# A nanobody against a DUF4258 domain-containing protein

Our target was a DUF4258 domain-containing protein from a Chloroflexota bacterium.

Target sequence: MEEYDYTPGGRRLTKHAARRLVDRYVDVDDVIDNFSQRFAQDDGAQVFVKRRKANGYDVVIADSAGIVTVLVNVSKREIHNLARNYGWR

Starting nanobody, numbered sequentially rather than by an antibody scheme: QVQLVESGGGLVQAGGSLRLSCAASGIIFIDYDMAWYRQDPGKQRALVARITITGFTKYDDSVKGRFTISRDNAKNTVHLQMNSLKPEDTAVYYCNAFDKEYLEQYWGQGTQVTVSS

Predicted starting complex, target first:
Amino acid sequence: MEEYDYTPGGRRLTKHAARRLVDRYVDVDDVIDNFSQRFAQDDGAQVFVKRRKANGYDVVIADSAGIVTVLVNVSKREIHNLARNYGWR
Amino acid sequence: QVQLVESGGGLVQAGGSLRLSCAASGIIFIDYDMAWYRQDPGKQRALVARITITGFTKYDDSVKGRFTISRDNAKNTVHLQMNSLKPEDTAVYYCNAFDKEYLEQYWGQGTQVTVSS
């Protein structure tokens, strides 16, 4: 990796995550620092879930390469489906 | 417009092999987890194999060691190599593309696999 992007808190973003975050509003560091729930998924990545003050949840998924996936304002049903499909434990 | 086009299905004798292919167009392929599902008459589609954007693979227990999923990001294709086929592998197989960040998914039209005794 020749060039990396980082969150304000100094966490590395994969190229995928950096590109996908341009058009979405979420405080990734807050999710990781103040999560409501934390899981491991089947591929060994860590999953951080934070309940929003309003309805919905924000999700950050990170592996050794950095933050890979961010979901913004997803429902509890969507969390449940993702947990089942990707083996969140 | 998004299209997923499956090919490679057909009739094969038990113990034989097939290679399913799925060509994707109209998506940014590297943003999608790709998968093969199967559907039996009267049942919901069931996951056979998935390959994620990071390359991680997951298989249904019934196909582990016999089937291999792979993706070619340069060609926007995903494949399922099906070895040691059994009559119970008979089903319609569907290609699936899932963007888990926007919860968007697309399906192919399906390809029939029939394994005779």

Every structure and outcome here came from computation, and none from experiment.

## Position 56 in CDR2

We begin with the nanobody mutation F56→I, whose predicted bond with the target was far weaker than the parent sequence's. The phenylalanine had rested against the target's loop residues D42 and D43. With isoleucine, no reliable bound arrangement emerged, perhaps because a shorter, branched side chain could not cover that surface.

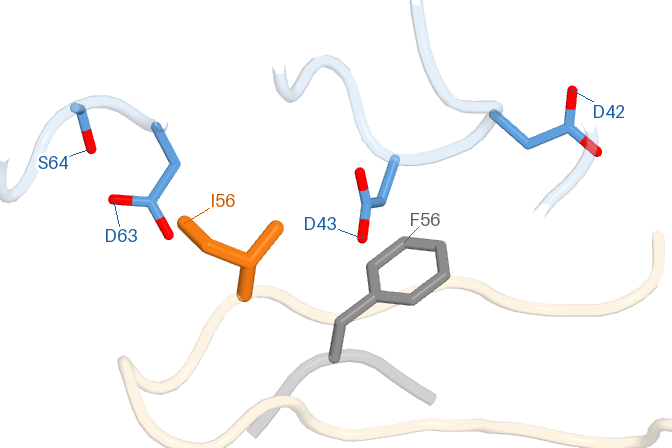
F56→I near target D42 and D43, with the old side chain gray, the new one orange and target residues blue. The close-ups each come from a single predicted structure, whose polar contacts are dashed; only those that persist from model to model count as bonds in the text.

The F56→V candidate was predicted to associate far less readily than the parent sequence. Valine is shorter still, and again the complex could not be placed with confidence. Greasiness alone apparently did not replace the ring.

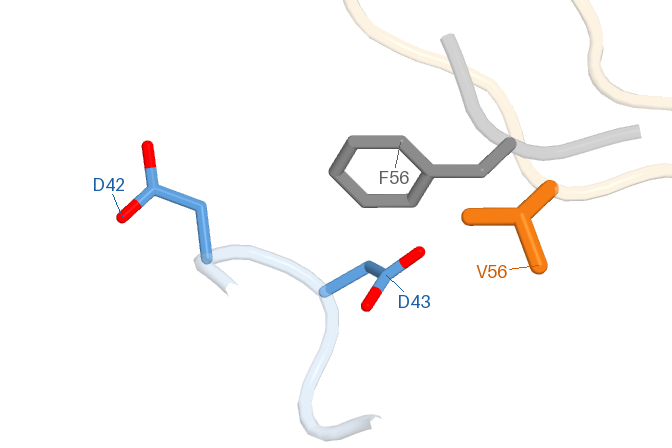
F56→V beside target D42 and D43.

## CDR3 and its partner loop, CDR2

For E101→D in CDR3, predicted association was favored over the parent sequence. Aspartate kept glutamate's hydrogen bond to target H16 and its salt bridges to target R20 and R24. It gave up some packing, but hydrogen-bonded to the target's V70 backbone and, through its own backbone, to target R24. The shorter acid seemed to fit this basic pocket more closely, and it was carried forward.

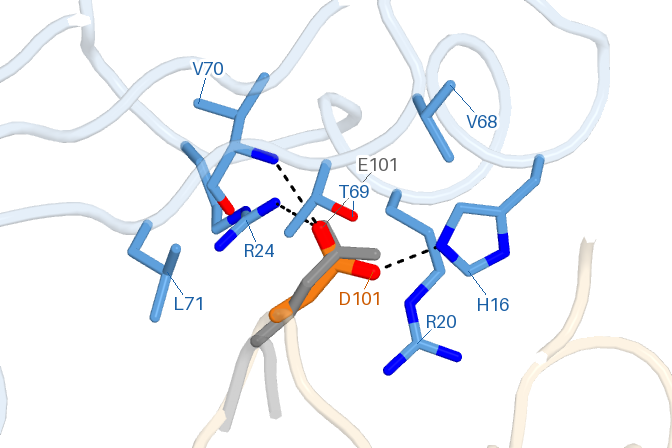
E101→D among target H16, R20, R24 and V70.

With K58→H and F98→M in place, the candidate underperformed the parent sequence in prediction. In CDR2, histidine traded lysine's salt bridge with target D42 for packing and a hydrogen bond to its backbone. In CDR3, methionine kept target Y86 but lost target L82. Binder F56 also left its partners, so the cost could not be assigned.

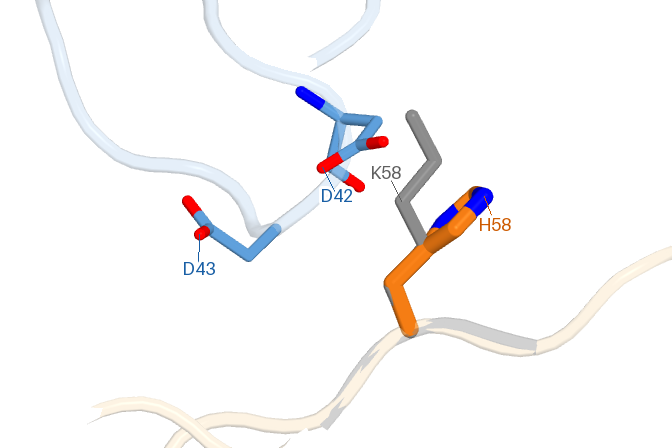
K58→H near target D42 and D43, with the old binder laid onto the new pose.

Pairing K100→M with L103→I in CDR3 gave a binder predicted to be tighter. Methionine lost lysine's hydrogen bond to target Q41, but added L71 to its packing against target I61, T69, L82 and Y86. Isoleucine held target L71, V74 and E78 while releasing L82. An uncharged chain plausibly suited this largely hydrophobic patch, though neither mutation was tested alone. Both entered the parent sequence.

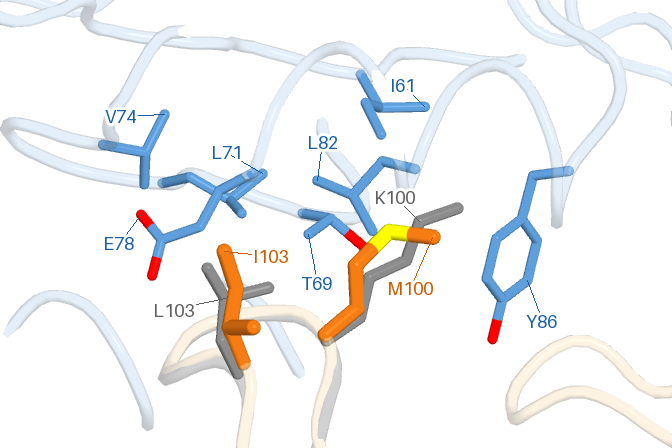
K100→M and L103→I against target I61, L71, V74, L82 and Y86.

Now consider M100→L, which worsened predicted binding. Leucine still touched target T69, L82 and Y86, but no longer I61 or L71. Methionine's longer, unbranched chain probably mattered for reaching those strand residues.

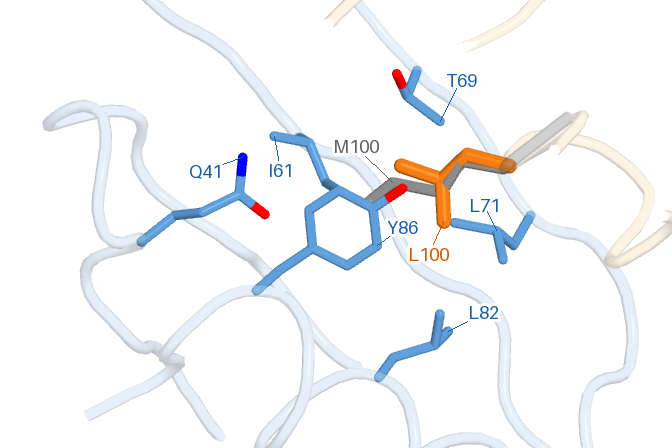
M100→L near target I61, T69, L71 and Y86.

In the candidate with K58→Y and Y102→R, the modelled bond was weaker than the parent sequence's. Tyrosine at 58 lost the salt bridge to target D42 and found no lasting replacement. In CDR3, Y102 had lain against target R20 and R24. Arginine there paired with target D23, but brought positive charge close to R20. Either change could have hurt.

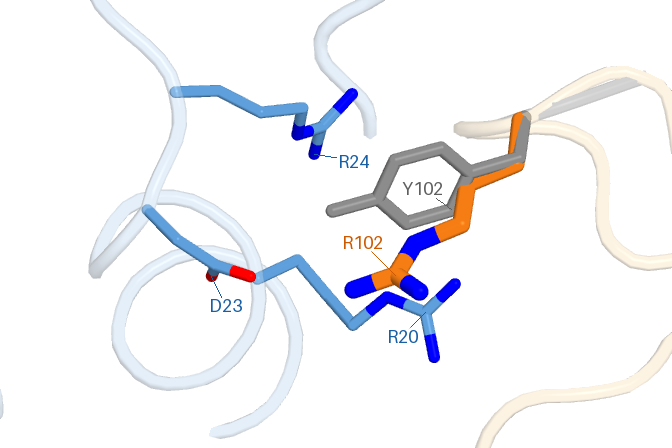
Y102→R beside target R20, D23 and R24.

## Across the three loops

The candidate combining R50→K and F56→V in CDR2 was predicted to associate far less readily. Binder R50 had hydrogen-bonded to the target's N85 backbone and leaned on target Y86, but this candidate had no dependable pose. Valine at 56 had already fared badly alone, so we learned little about lysine.

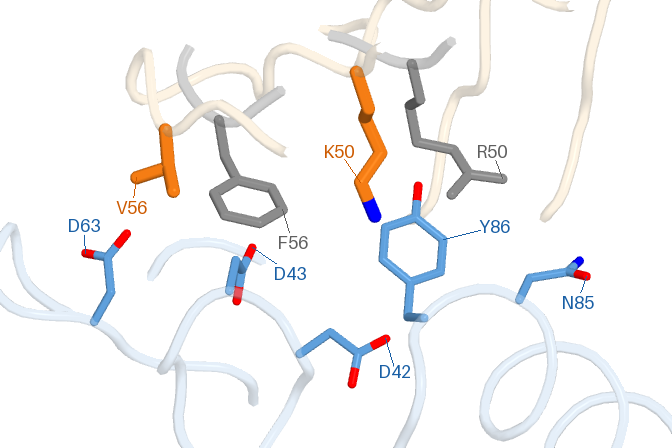
R50→K and F56→V near target D42, D43, N85 and Y86.

For D31→E with F98→Y, computed association was strongly disfavored relative to the parent sequence. In CDR1, glutamate kept the salt bridges to target R19 and R20 but lost aspartate's hydrogen bond to target H16. Tyrosine, like phenylalanine, packed against target L82 and Y86. Elsewhere, binder I53 lost target V68 and binder M100 exchanged target L71 for W88. These modest shifts did not fully explain so large a drop.

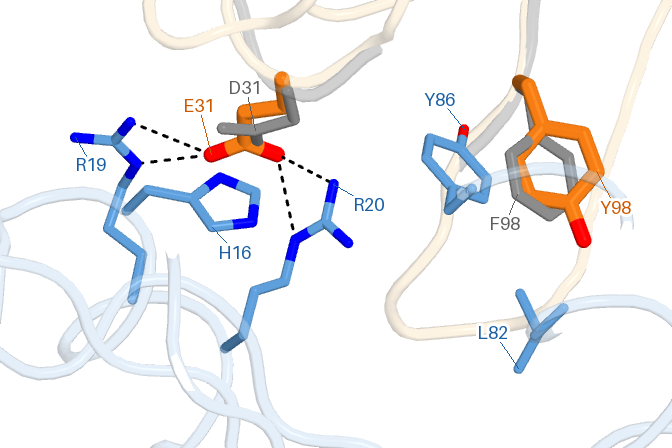
D31→E and F98→Y with target H16, R19, R20, L82 and Y86.

With M100→I and I103→L, the binder was predicted to underperform the parent sequence. Leucine at 103 regained target L82, while isoleucine at 100 lost target I61 and L71. That echoed M100→L and again suggested a need for reach, although two things had changed.

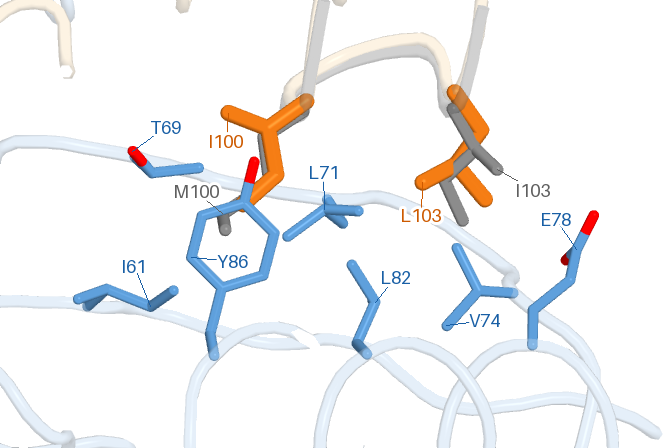
M100→I and I103→L against target I61, L71, L82 and Y86.

Combining D99→E with D101→K in CDR3 gave a binder predicted to be far looser, with no trustworthy pose. Binder D99 had formed a salt bridge with target R20, and binder D101 with target R24. Placing lysine among those arginines was the likelier problem, but it was not isolated.

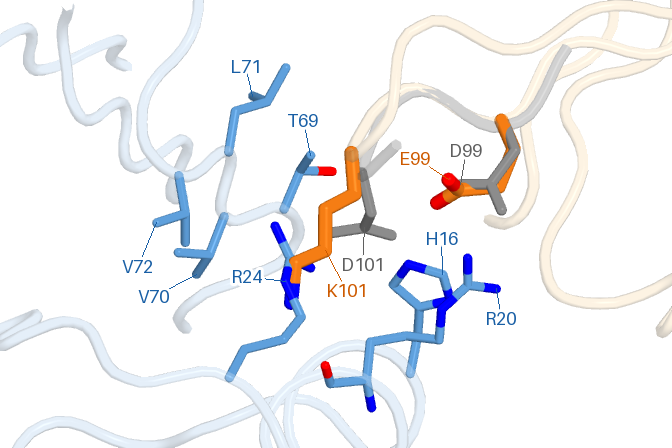
D99→E and D101→K near target H16, R20 and R24, with the variant laid onto the earlier design's pose.

Take F98→M with Y102→L, which worsened predicted binding. Methionine only grazed target L82 and Y86, and leucine only brushed target R20, losing R24. Removing both aromatic rings apparently left CDR3 less well supported.

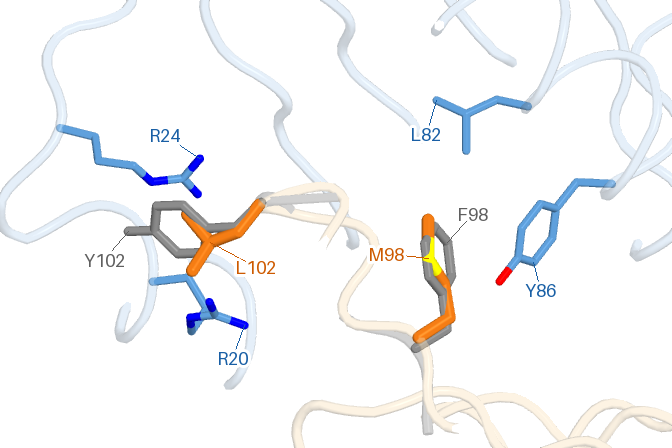
F98→M and Y102→L near target R20, R24, L82 and Y86.

## Around CDR2

In the candidate with F56→R and F98→M, the predicted bond was stronger than the parent sequence's. Where phenylalanine had only packed, arginine formed salt bridges with target D43 and D63 and touched target A45. Methionine kept only target Y86. Binder T54 gained a hydrogen bond to target D63, as did binder R50 and framework Y37 to target N85, though CDR3 lost some packing.

A long cation suits an acidic patch, and F98→M had appeared in two poorer candidates, so arginine was the likelier contributor. Both were carried forward.

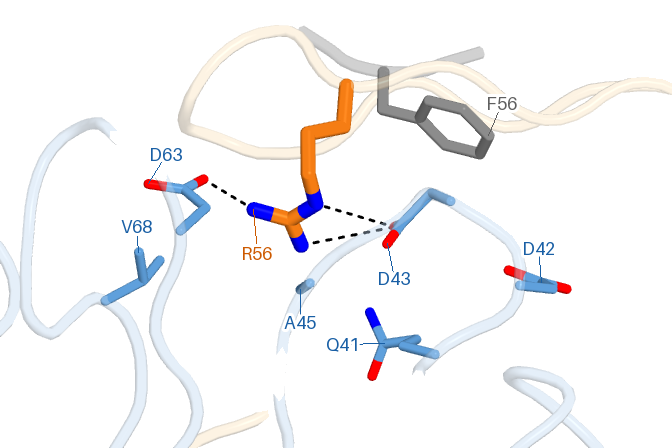
F56→R among target D43, A45 and D63.

The T54→I candidate was predicted to associate far less readily. Isoleucine still packed on target V68, but had no hydroxyl to bond with target D63. The salt bridge from binder R56 to target D43 also disappeared, along with the side-chain hydrogen bonds to target N85. Threonine seemed to steady a wider polar network.

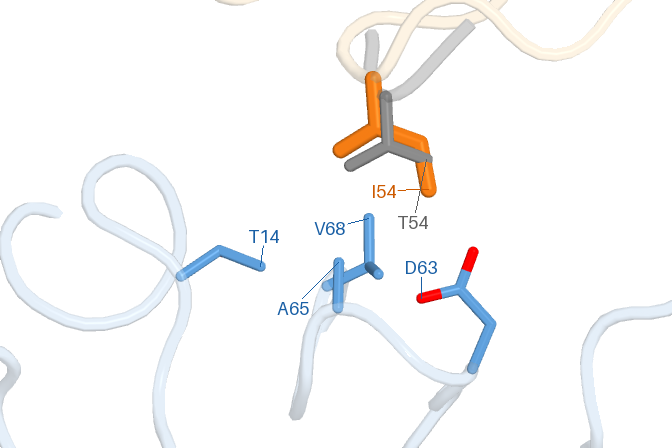
T54→I beside target D63 and V68.

For D31→H with I53→S, predicted association was heavily disfavored, and no convincing pose was found. Histidine removed the negative charge facing target R19 and R20, while serine removed the hydrophobic bulk that had lain against target H16 and V68. Either loss might have sufficed.

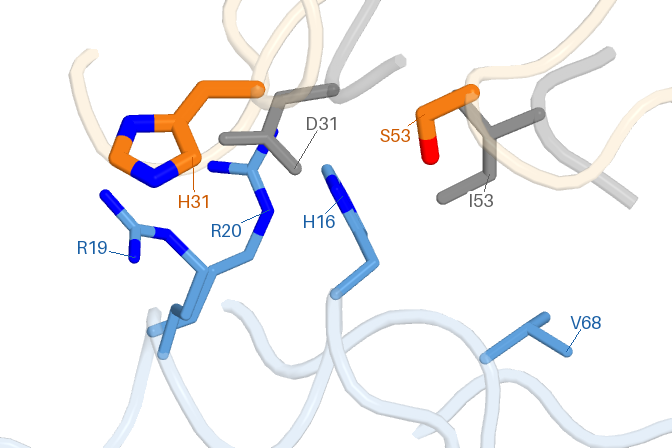
D31→H and I53→S near target H16, R19, R20 and V68.

With I53→L, the binder roughly matched the parent sequence in prediction. Leucine packed on target H16 and V68 just as isoleucine had, suggesting some tolerance for shape. The parent sequence kept isoleucine.

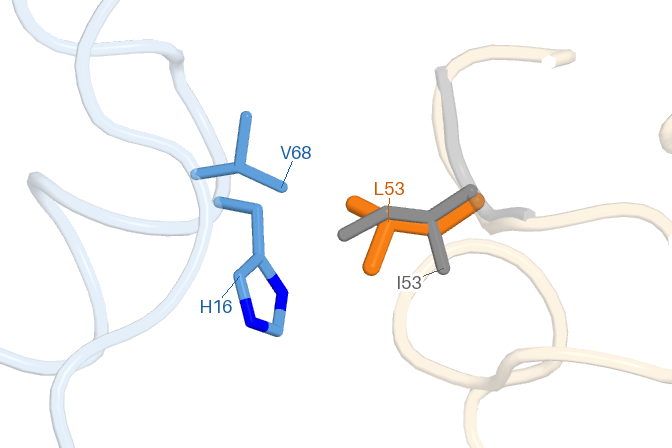
I53→L against target H16 and V68.

## Position 102 and other contacts

Pairing R56→G with Y102→W gave a binder predicted to be far looser. Glycine lost the salt bridges to target D43 and D63, scarcely touching D43. Tryptophan kept target R24 but lost R20. A new salt bridge from binder R50 to target D42 evidently did not compensate.

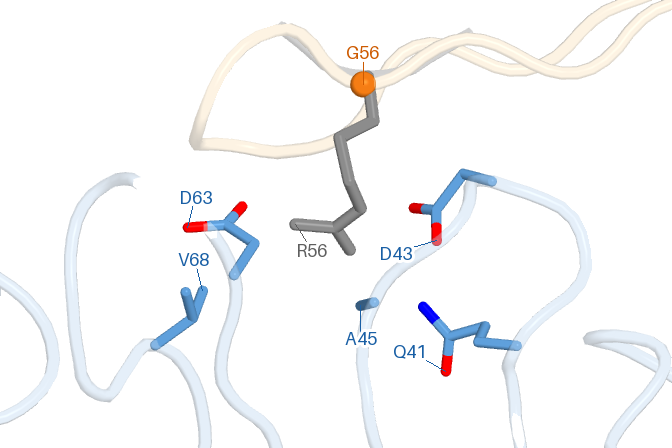
R56→G near target D43, A45 and D63.

Then consider D99→E with Y102→A, which greatly worsened predicted binding. Glutamate preserved the salt bridge to target R20, but alanine made no sustained contact, and binder D31 also let go of R20. Losing the ring was a plausible cause, though the longer acid may have contributed.

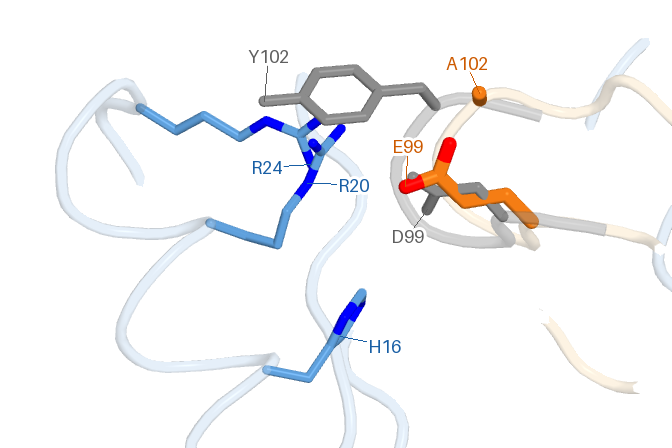
D99→E and Y102→A near target H16, R20 and R24.

## The interface as a whole

The best design carried F56→R, F98→M, K100→M, E101→D and L103→I. It had a confidently modelled interface and was predicted to bind far better than the starting nanobody.

Its sequence: QVQLVESGGGLVQAGGSLRLSCAASGIIFIDYDMAWYRQDPGKQRALVARITITGRTKYDDSVKGRFTISRDNAKNTVHLQMNSLKPEDTAVYYCNAMDMDYIEQYWGQGTQVTVSS

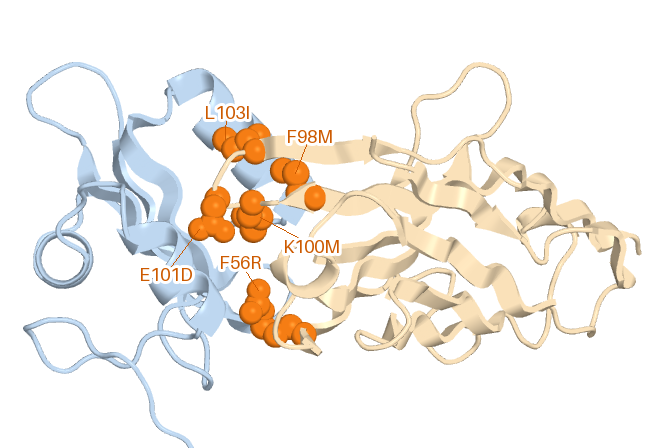
The final complex, with the target pale blue, the binder pale orange and side chains that differ from the start as orange spheres.

So what did this target want? Facing its basic patch of H16, R19, R20 and R24, the predictions favored aspartates at binder 31, 99 and 101, with tyrosine at 102. Only at 101 was the shorter acid's advantage isolated. Facing target D43 and D63, they favored arginine at binder 56 and threonine's hydroxyl at 54, with K58 retained beside target D42.

On the hydrophobic surface, they favored methionine's reach at binder 100, alongside isoleucine at 103 and either isoleucine or leucine at 53. Binder D33, Y37, R50 and M98 surrounded target N85 and Y86, though none was tested alone.

The predictions argued against branched hydrophobic side chains at binder 54, 56 and 100. More tentatively, because those mutations came in pairs, they also argued against stripping the ring from 102 or placing positive charge beside the target's arginines.